# Designing a minibinder for a Uma2 family endonuclease

The target is a Uma2 family endonuclease from Chloroflexota.

Target sequence: MVDTLTTQMTAAEFFELPETNQPTQLIDGELIVAASPIPYHQELSGNFFIGVKGIIPNGKVYFSPLDLYLDDANVPQPDLIWVAADGRCLITPKRFEGPPELIIEILSPGTARVDKIRKYRLYERHGVSEYWIVNAEERYVEVFTLVDGRYSLYGVFDEETPLTSPRLGATLDLKAIFT

Starting binder: MAMTKQEKLERKYAKDLTEFLEDMLEEARGASPGEREDLKDYVRLIARTLLFFDDPAYRRAGREALEKVERV

In silico complex, binder last:
């Protein structure tokens, strides 16, 4: 069920909401409630966690559920993040604060196109260095990097074309992930 | 003719992008002003990506989308 609000919600108000079993996030002041992820989404998340954890140069990889506080109108719940040891994202007892060096979003068939674009713009303007959009249905990954404050498409990768990540300085075999 | 792995990926991605562009332009025409600008920016990104493909049909699709998006 998707809730529709008549007024903008702040992050402070969002954090005061009762806990729920449904994924929730705050994007541009709008509360977005999504269905629970399907099993393939969970499988991909786990496979990405293992793969990325094996190639990060430092820091830690985390996966949903998690709250990422970016500003008073925006608390997304990305599928995975890499928090670099010397990066801008802070780990607090309750949540992550500030842009991670890598965000990975795994799109399910029901993901609204507007939500994909809102997150793309949100991560770009907050300076997330590298952003992976995983098309689970078509089994490919778009890799975006920041160039002068704007995302540029670094490359597209799939099971037959190993993913290269400029920020991680590494390659990830997608055959093991899209299994 | 056998395509390389990279050529196969590019054709699949370009096909997905072309279909996505058509859907995005339709959504932008009906969207609120704020959502419209977001959709238009993403259309521009995708359309410019199509300009780098070797297949002229995809480059043409990218150029057409760039023209259409400015009229939305």
């Amino acid at each position: 069920m998707v809730d529709t609000l008549t007024t903008q919600m702040t992050a402070a108000e969002f954090f005061e909401l009762p806990e729920t079993n449904q994924p929730t996030q705050l994007i541009d002041g709008e509360l977005i409630v999504a269905a629970s992820p399907i099993p393939y989404h969970q499988e991909l998340s786990g496979n990405f966690f293992i793969g990325v954890k094996g190639i990060i140069p430092n820091g830690k990889v985390y996966f949903s559920p998690l709250d990422l506080y970016l500003d008073d109108a925006n608390v997304p719940q990305p599928d995975l993040i890499w928090v670099a040891a010397d990066g801008r994202c802070l780990i607090t007892p309750k949540r992550f604060e500030g842009p991670p060096e890598l965000i990975i979003e795994i799109l399910s068939p029901g993901t609204a196109r507007v939500d994909k674009i809102r997150k793309y713009r949100l991560y770009e303007r907050h300076g997330v260095s590298e952003y992976w959009i995983v098309n689970a249905e078509e089994r490919y990954v778009e890799v975006f990097t920041l160039v002068d404050g704007r995302y540029s498409l670094y490359g597209v990768f799939d099971e037959e074309t190993p993913l290269t990540s400029p920020r991680l300085g590494a390659t990830l075999d997608l055959k093991a992930i899209f299994t | 003719m056998a395509m390389t792995k990279q050529e196969k990926l590019e054709r699949k991605y370009a096909k997905d992008l072309t279909e996505f562009l058509e859907d995005m332009l339709e959504e932008a025409r009906g969207a609120s002003p704020g959502e419209r600008e977001d959709l238009k920016d993403y259309v521009r990104l995708i359309a410019r990506t199509l300009l780098f493909f070797d297949d002229p049909a995809y480059r043409r699709a990218g150029r057409e989308a760039l023209e259409k998006v400015e009229r939305v």

Every structure and change in binding described here is a computed prediction rather than a measurement.

## The first helix and its neighbours

Q: What happens with valine in place of the binder's Leu9, histidine in place of Asp16 and serine in place of Asp41?

A: Predicted affinity is far lower. In the starting design, Leu9 nestles against the target's Val156, Phe157, Asp158 and Thr161, Asp16 sits near the like-charged target Glu138, and Asp41 grazes target Arg121. The candidate cannot be placed reliably, so the cause is unclear.

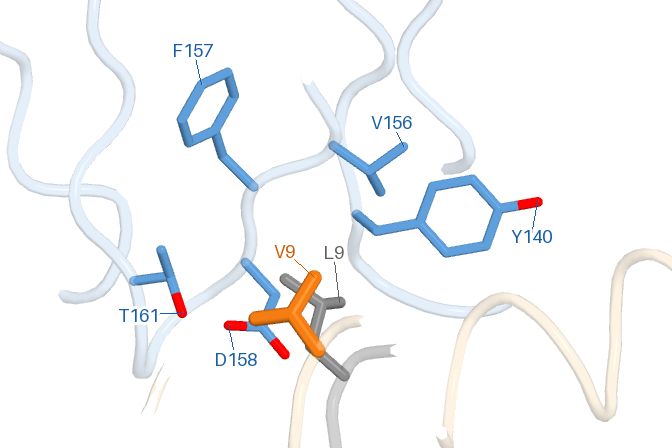
Valine (orange) in place of Leu9 (gray), with target residues including Val156, Phe157 and Asp158 in blue. These views use one predicted model apiece and draw its polar contacts as dashes; some don't hold up in repeat predictions, and the text doesn't count them.

Q: What about methionine in place of Leu9, proline in place of Glu35 and phenylalanine in place of Leu45?

A: These mutations are predicted to be very damaging. Glu35 originally touches target Val114, and Leu45 target Tyr120. No dependable binding geometry emerges; proline may disturb the second helix.

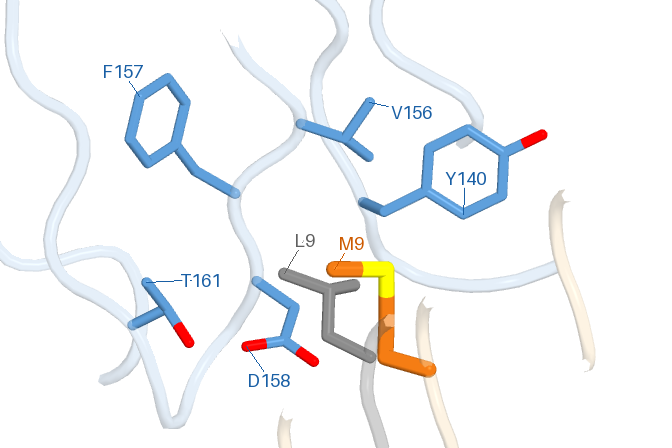
Methionine in place of Leu9, beside target Val156, Phe157 and Thr161.

Q: How does the binder fare with proline in place of Leu9 and arginine in place of Thr49?

A: Predicted affinity is lower, and the candidate's position is uncertain. Proline could strain the first helix, while arginine brings a charge to where Thr49 meets the target's hydrophobic Leu153.

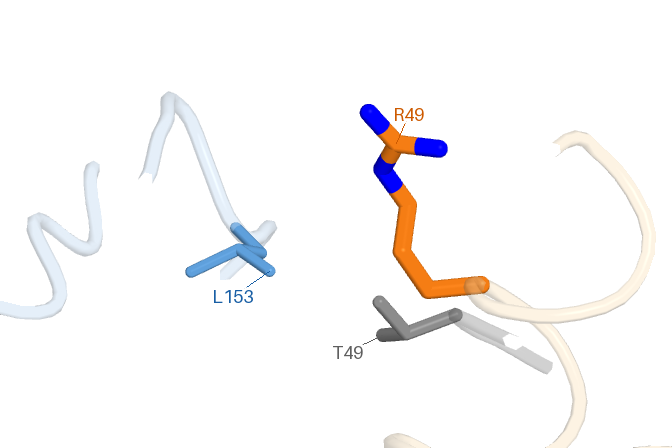
Arginine in place of Thr49, overlaid on the earlier pose beside target Leu153.

Q: And aspartate in place of Leu9, with glutamine in place of Phe20?

A: The pair is predicted to destabilize the complex greatly, and no trustworthy arrangement is found. Aspartate might repel the target's Asp158, and glutamine removes the ring that rests on target Arg113.

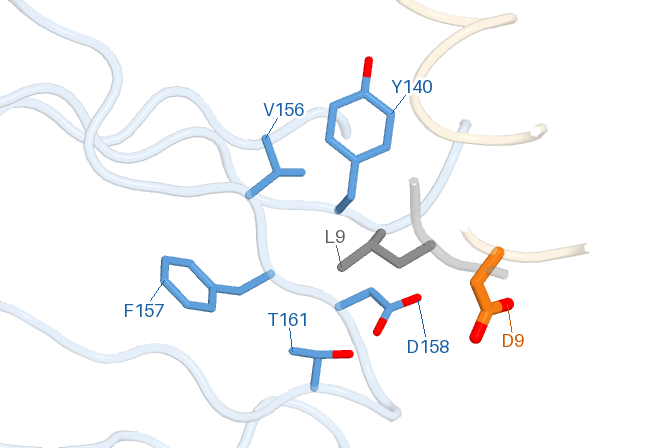
Aspartate in place of Leu9, overlaid on the earlier pose near target Val156 and Asp158.

## Across the first and second helices

Q: What comes of isoleucine in place of Tyr13 and aspartate in place of Leu39?

A: Predicted affinity is much lower. Tyr13 lies against the target's Tyr140, Leu153 and Val156 and hydrogen-bonds to its Glu142, while Leu39 meets target Ile117. The new contacts are uncertain, but isoleucine's side chain cannot make that bond, and aspartate probably suits a nonpolar neighbour poorly.

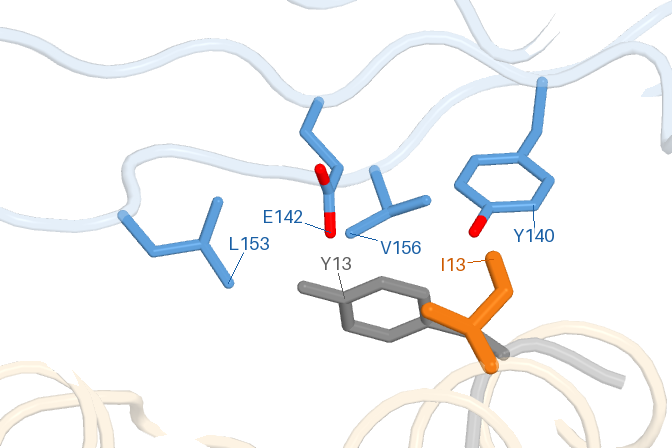
Isoleucine in place of Tyr13, among target Tyr140, Glu142, Leu153 and Val156.

Q: What if valine in place of Leu9 and histidine in place of Asp16 come with serine in place of Tyr42?

A: Predicted affinity is far higher, making this the best design so far. The binder shifts. Val9 keeps only target Asp158 from leucine's contacts, and His16 lies against target Glu138 and Tyr140, plausibly relieving charge repulsion. Where Tyr42 met the target's Lys116, Ile117 and Tyr120, Ser42 hydrogen-bonds to its Arg150. Binder Tyr13 also moves its hydrogen bond from target Glu142 to Asp158.

The first candidate shares two of these mutations, so the choice of serine at 42 rather than 41 appears important in this combination.

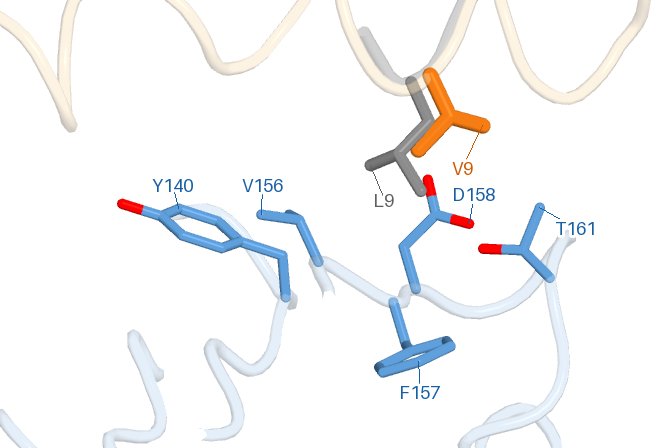
Valine in place of Leu9, near target Tyr140, Val156 and Asp158.

Q: Building on that design, what about tyrosine in place of Ser42 and arginine in place of Thr49?

A: This is predicted to be damaging. Tyr42 reaches the target's Arg113, Lys116 and Ile117, while Arg49 leaves target Leu153 to touch Phe144 and form a salt bridge with Glu142. The binder shifts, and its Tyr13 returns from target Asp158 to Glu142. The new contacts apparently do not repay those lost.

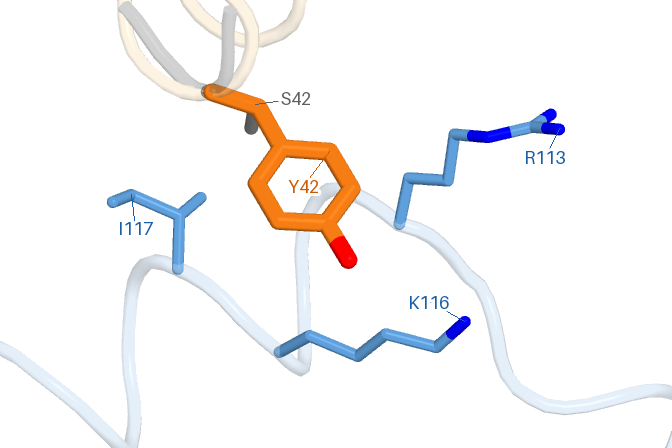
Tyrosine in place of Ser42 near target Arg113, Lys116 and Ile117, with the old binder overlaid on the new pose.

Q: What is the effect of isoleucine in place of Lys5 and phenylalanine in place of Ile46?

A: Predicted affinity falls sharply, with no reliable placement. Isoleucine cannot keep Lys5's salt bridge to target Glu160, and phenylalanine may crowd the spot where Ile46 meets target Phe144.

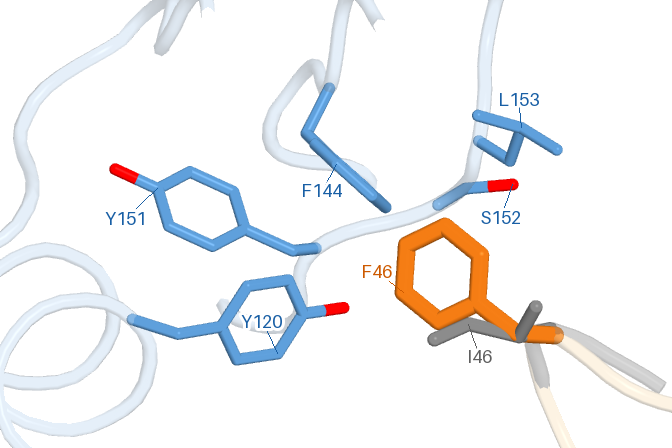
Phenylalanine in place of Ile46, overlaid on the earlier pose near target Tyr120, Phe144 and Leu153.

Q: How about tryptophan in place of Phe20 and tyrosine in place of Ser42?

A: A large destabilization is predicted. In the best design so far, Phe20 fits against the target's Lys116, Ile117 and Tyr120, and Ser42 bonds to its Arg150. Two larger side chains may not fit, though the candidate's geometry is too uncertain to tell.

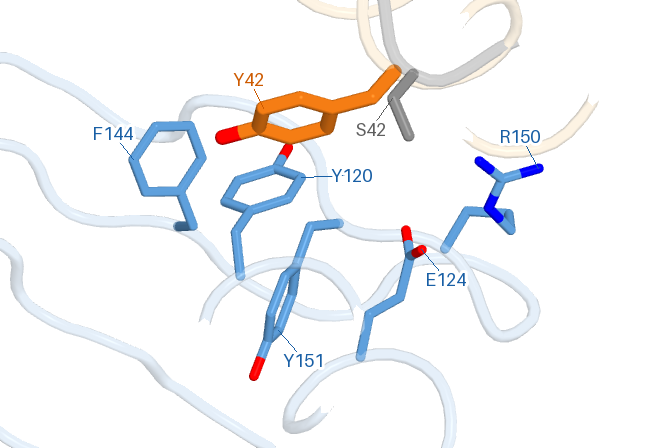
Tyrosine in place of Ser42, overlaid on the earlier pose near target Tyr120, Glu124 and Arg150.

Q: What follows from methionine in place of Leu17, leucine in place of Phe20 and serine in place of Asp41?

A: Predicted affinity is lower, and the binder sits differently. Leu17's packing against target Glu142 and Leu153, Phe20's against the target helix and Asp41's salt bridge to target Arg150 all give way to glancing contacts. Any of these losses could contribute.

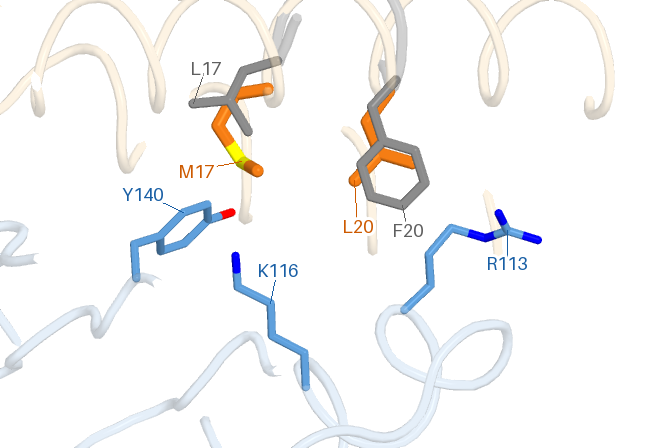
Leucine in place of Phe20 and methionine in place of Leu17 near target Arg113, Lys116 and Tyr140, with the old binder overlaid on the new pose.

## Around the target's Arg121 and Arg150

Q: What happens with lysine in place of Glu35 and serine in place of Asp41?

A: Together they are predicted to be very damaging. Lys35 puts a positive charge near target Arg121, which Glu35 only brushes, and Ser41 scarcely reaches target Arg150, Asp41's salt-bridge partner. This positive patch seems to prefer acidic partners.

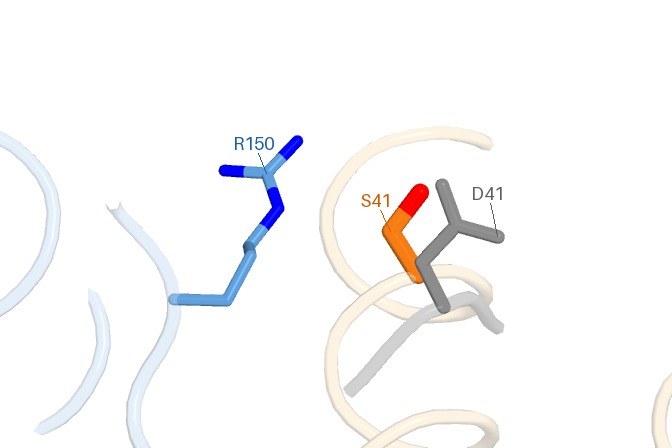
Serine in place of Asp41, beside target Arg150.

Q: And serine in place of Met24, with tryptophan in place of Leu45?

A: Predicted affinity is far lower, and no convincing complex emerges. Met24 covers target Ile117 and Tyr120, and Leu45 leans on target Arg150. Serine may offer too little nonpolar surface, or tryptophan too much bulk.

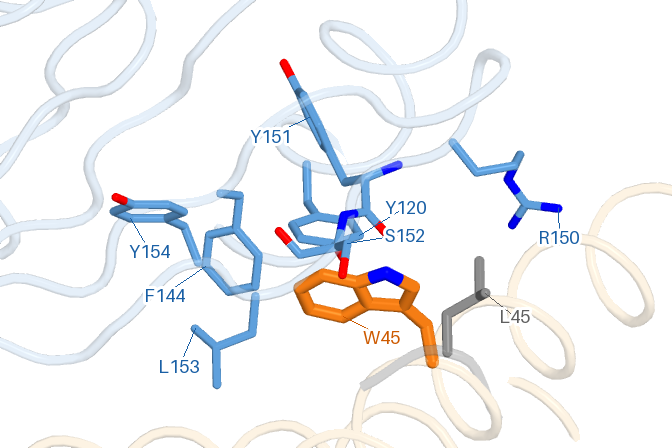
Tryptophan in place of Leu45, overlaid on the earlier pose near target Arg150, Tyr151 and Ser152.

Q: What about glycine in place of Ala31 and alanine in place of Leu45?

A: The pair is predicted to stabilize the complex and is carried forward. Loop position 31 makes no lasting target contact either way, and Ala45 still touches target Arg150. Binder Asp38 gains a salt bridge to that arginine, Ser42 a hydrogen bond to target Glu124, and Val9 contact with target Phe157, though some other contacts go. Alanine may let the helix settle differently, but its effect cannot be separated from glycine's.

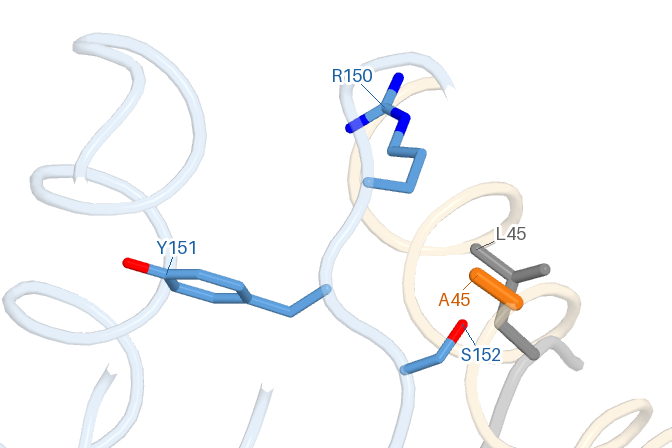
Alanine in place of Leu45, beside target Arg150, Tyr151 and Ser152.

Q: How does this design respond to alanine in place of Phe20 and asparagine in place of Ser42?

A: Severe damage to binding is predicted, with the binder's position unresolved. Alanine removes the ring lying against target Lys116, Ile117 and Tyr120, and asparagine may not reproduce serine's bond to target Glu124.

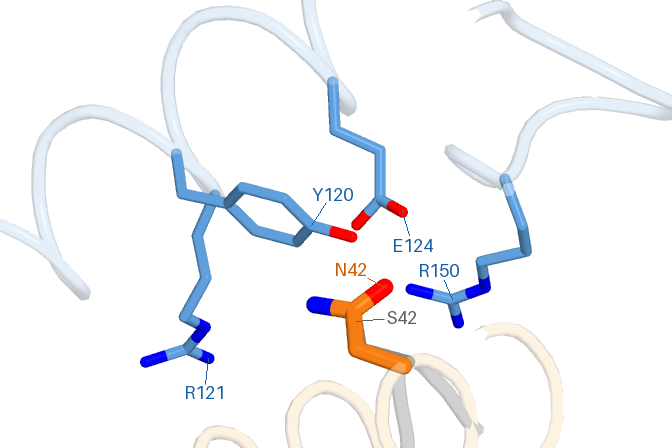
Asparagine in place of Ser42, overlaid on the earlier pose near target Arg121, Glu124 and Arg150.

## The edges of the interface

Q: What comes of arginine in place of Glu19 and tyrosine in place of Ala65?

A: Predicted affinity is higher, and both mutations are kept. Neither position contacts the target consistently, before or after, and binder Ile46 loses its contact with target Tyr120. The contacts do not explain the gain.

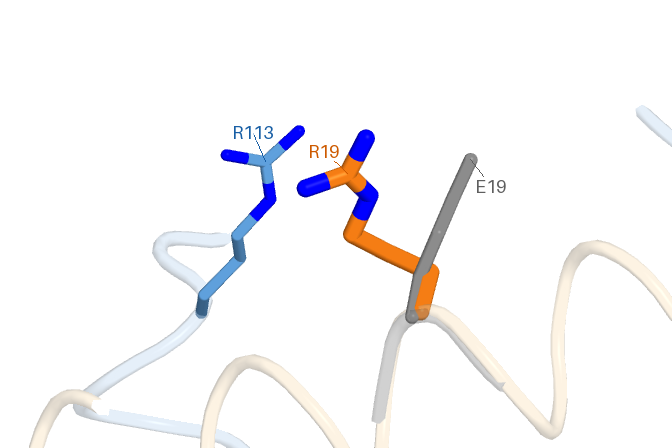
Arginine in place of Glu19, shown with target Arg113.

Q: What about serine in place of Asp41 and isoleucine in place of Phe53?

A: This is predicted to destabilize the complex strongly. Ser41 offers target Arg150 a hydrogen bond instead of a salt bridge, and Ile53 loses phenylalanine's hold on target Leu153 and Gly155. Either loss could matter.

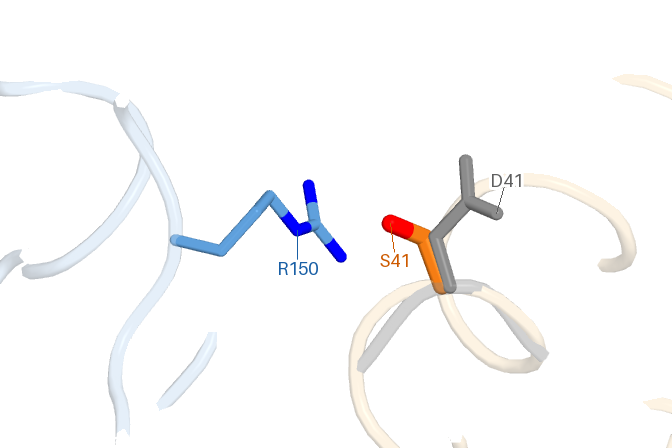
Serine in place of Asp41, next to target Arg150.

## The whole interface

The best design overall carries Val9, His16, Arg19, Gly31, Ser42, Ala45 and Tyr65, and its predicted affinity is far higher than the starting binder's.

Final binder: MAMTKQEKVERKYAKHLTRFLEDMLEEARGGSPGEREDLKDSVRAIARTLLFFDDPAYRRAGREYLEKVERV

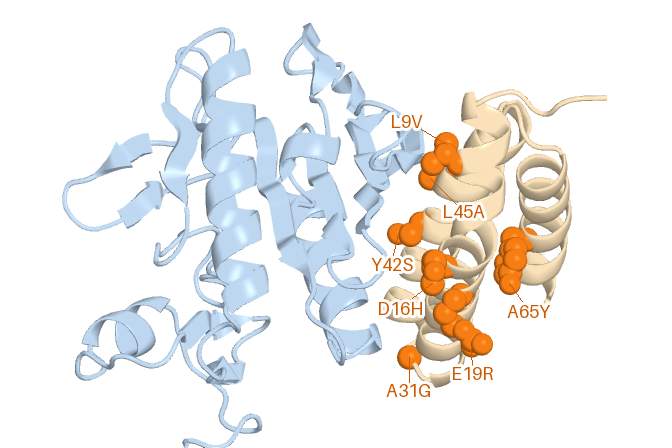
The final complex, with the target pale blue, the binder pale orange and side chains that differ from the start as orange spheres.

On the binder's first helix, the predictions favor nonpolar and ring-bearing side chains. Val9 and Tyr13 sit around the target's Val156 and Asp158, His16 rather than an acid faces its Glu138, and Phe20 and Met24 cover its Ile117 and Tyr120. Binder Leu17 and the loop residue Phe53 both meet target Leu153.

On the second helix, they favor acids at 38 and 41 for the target's Arg150, with Asp38 also reaching its Arg121. Small side chains follow: Ser42 bonds to target Glu124, and Ala45 rests against target Arg150.

They disfavor candidates that replace Phe20, remove Asp41's charge, put a positive charge near target Arg121, or add bulk at binder positions 42, 45 or 46. Because every candidate combines mutations, these preferences for single positions remain inferences.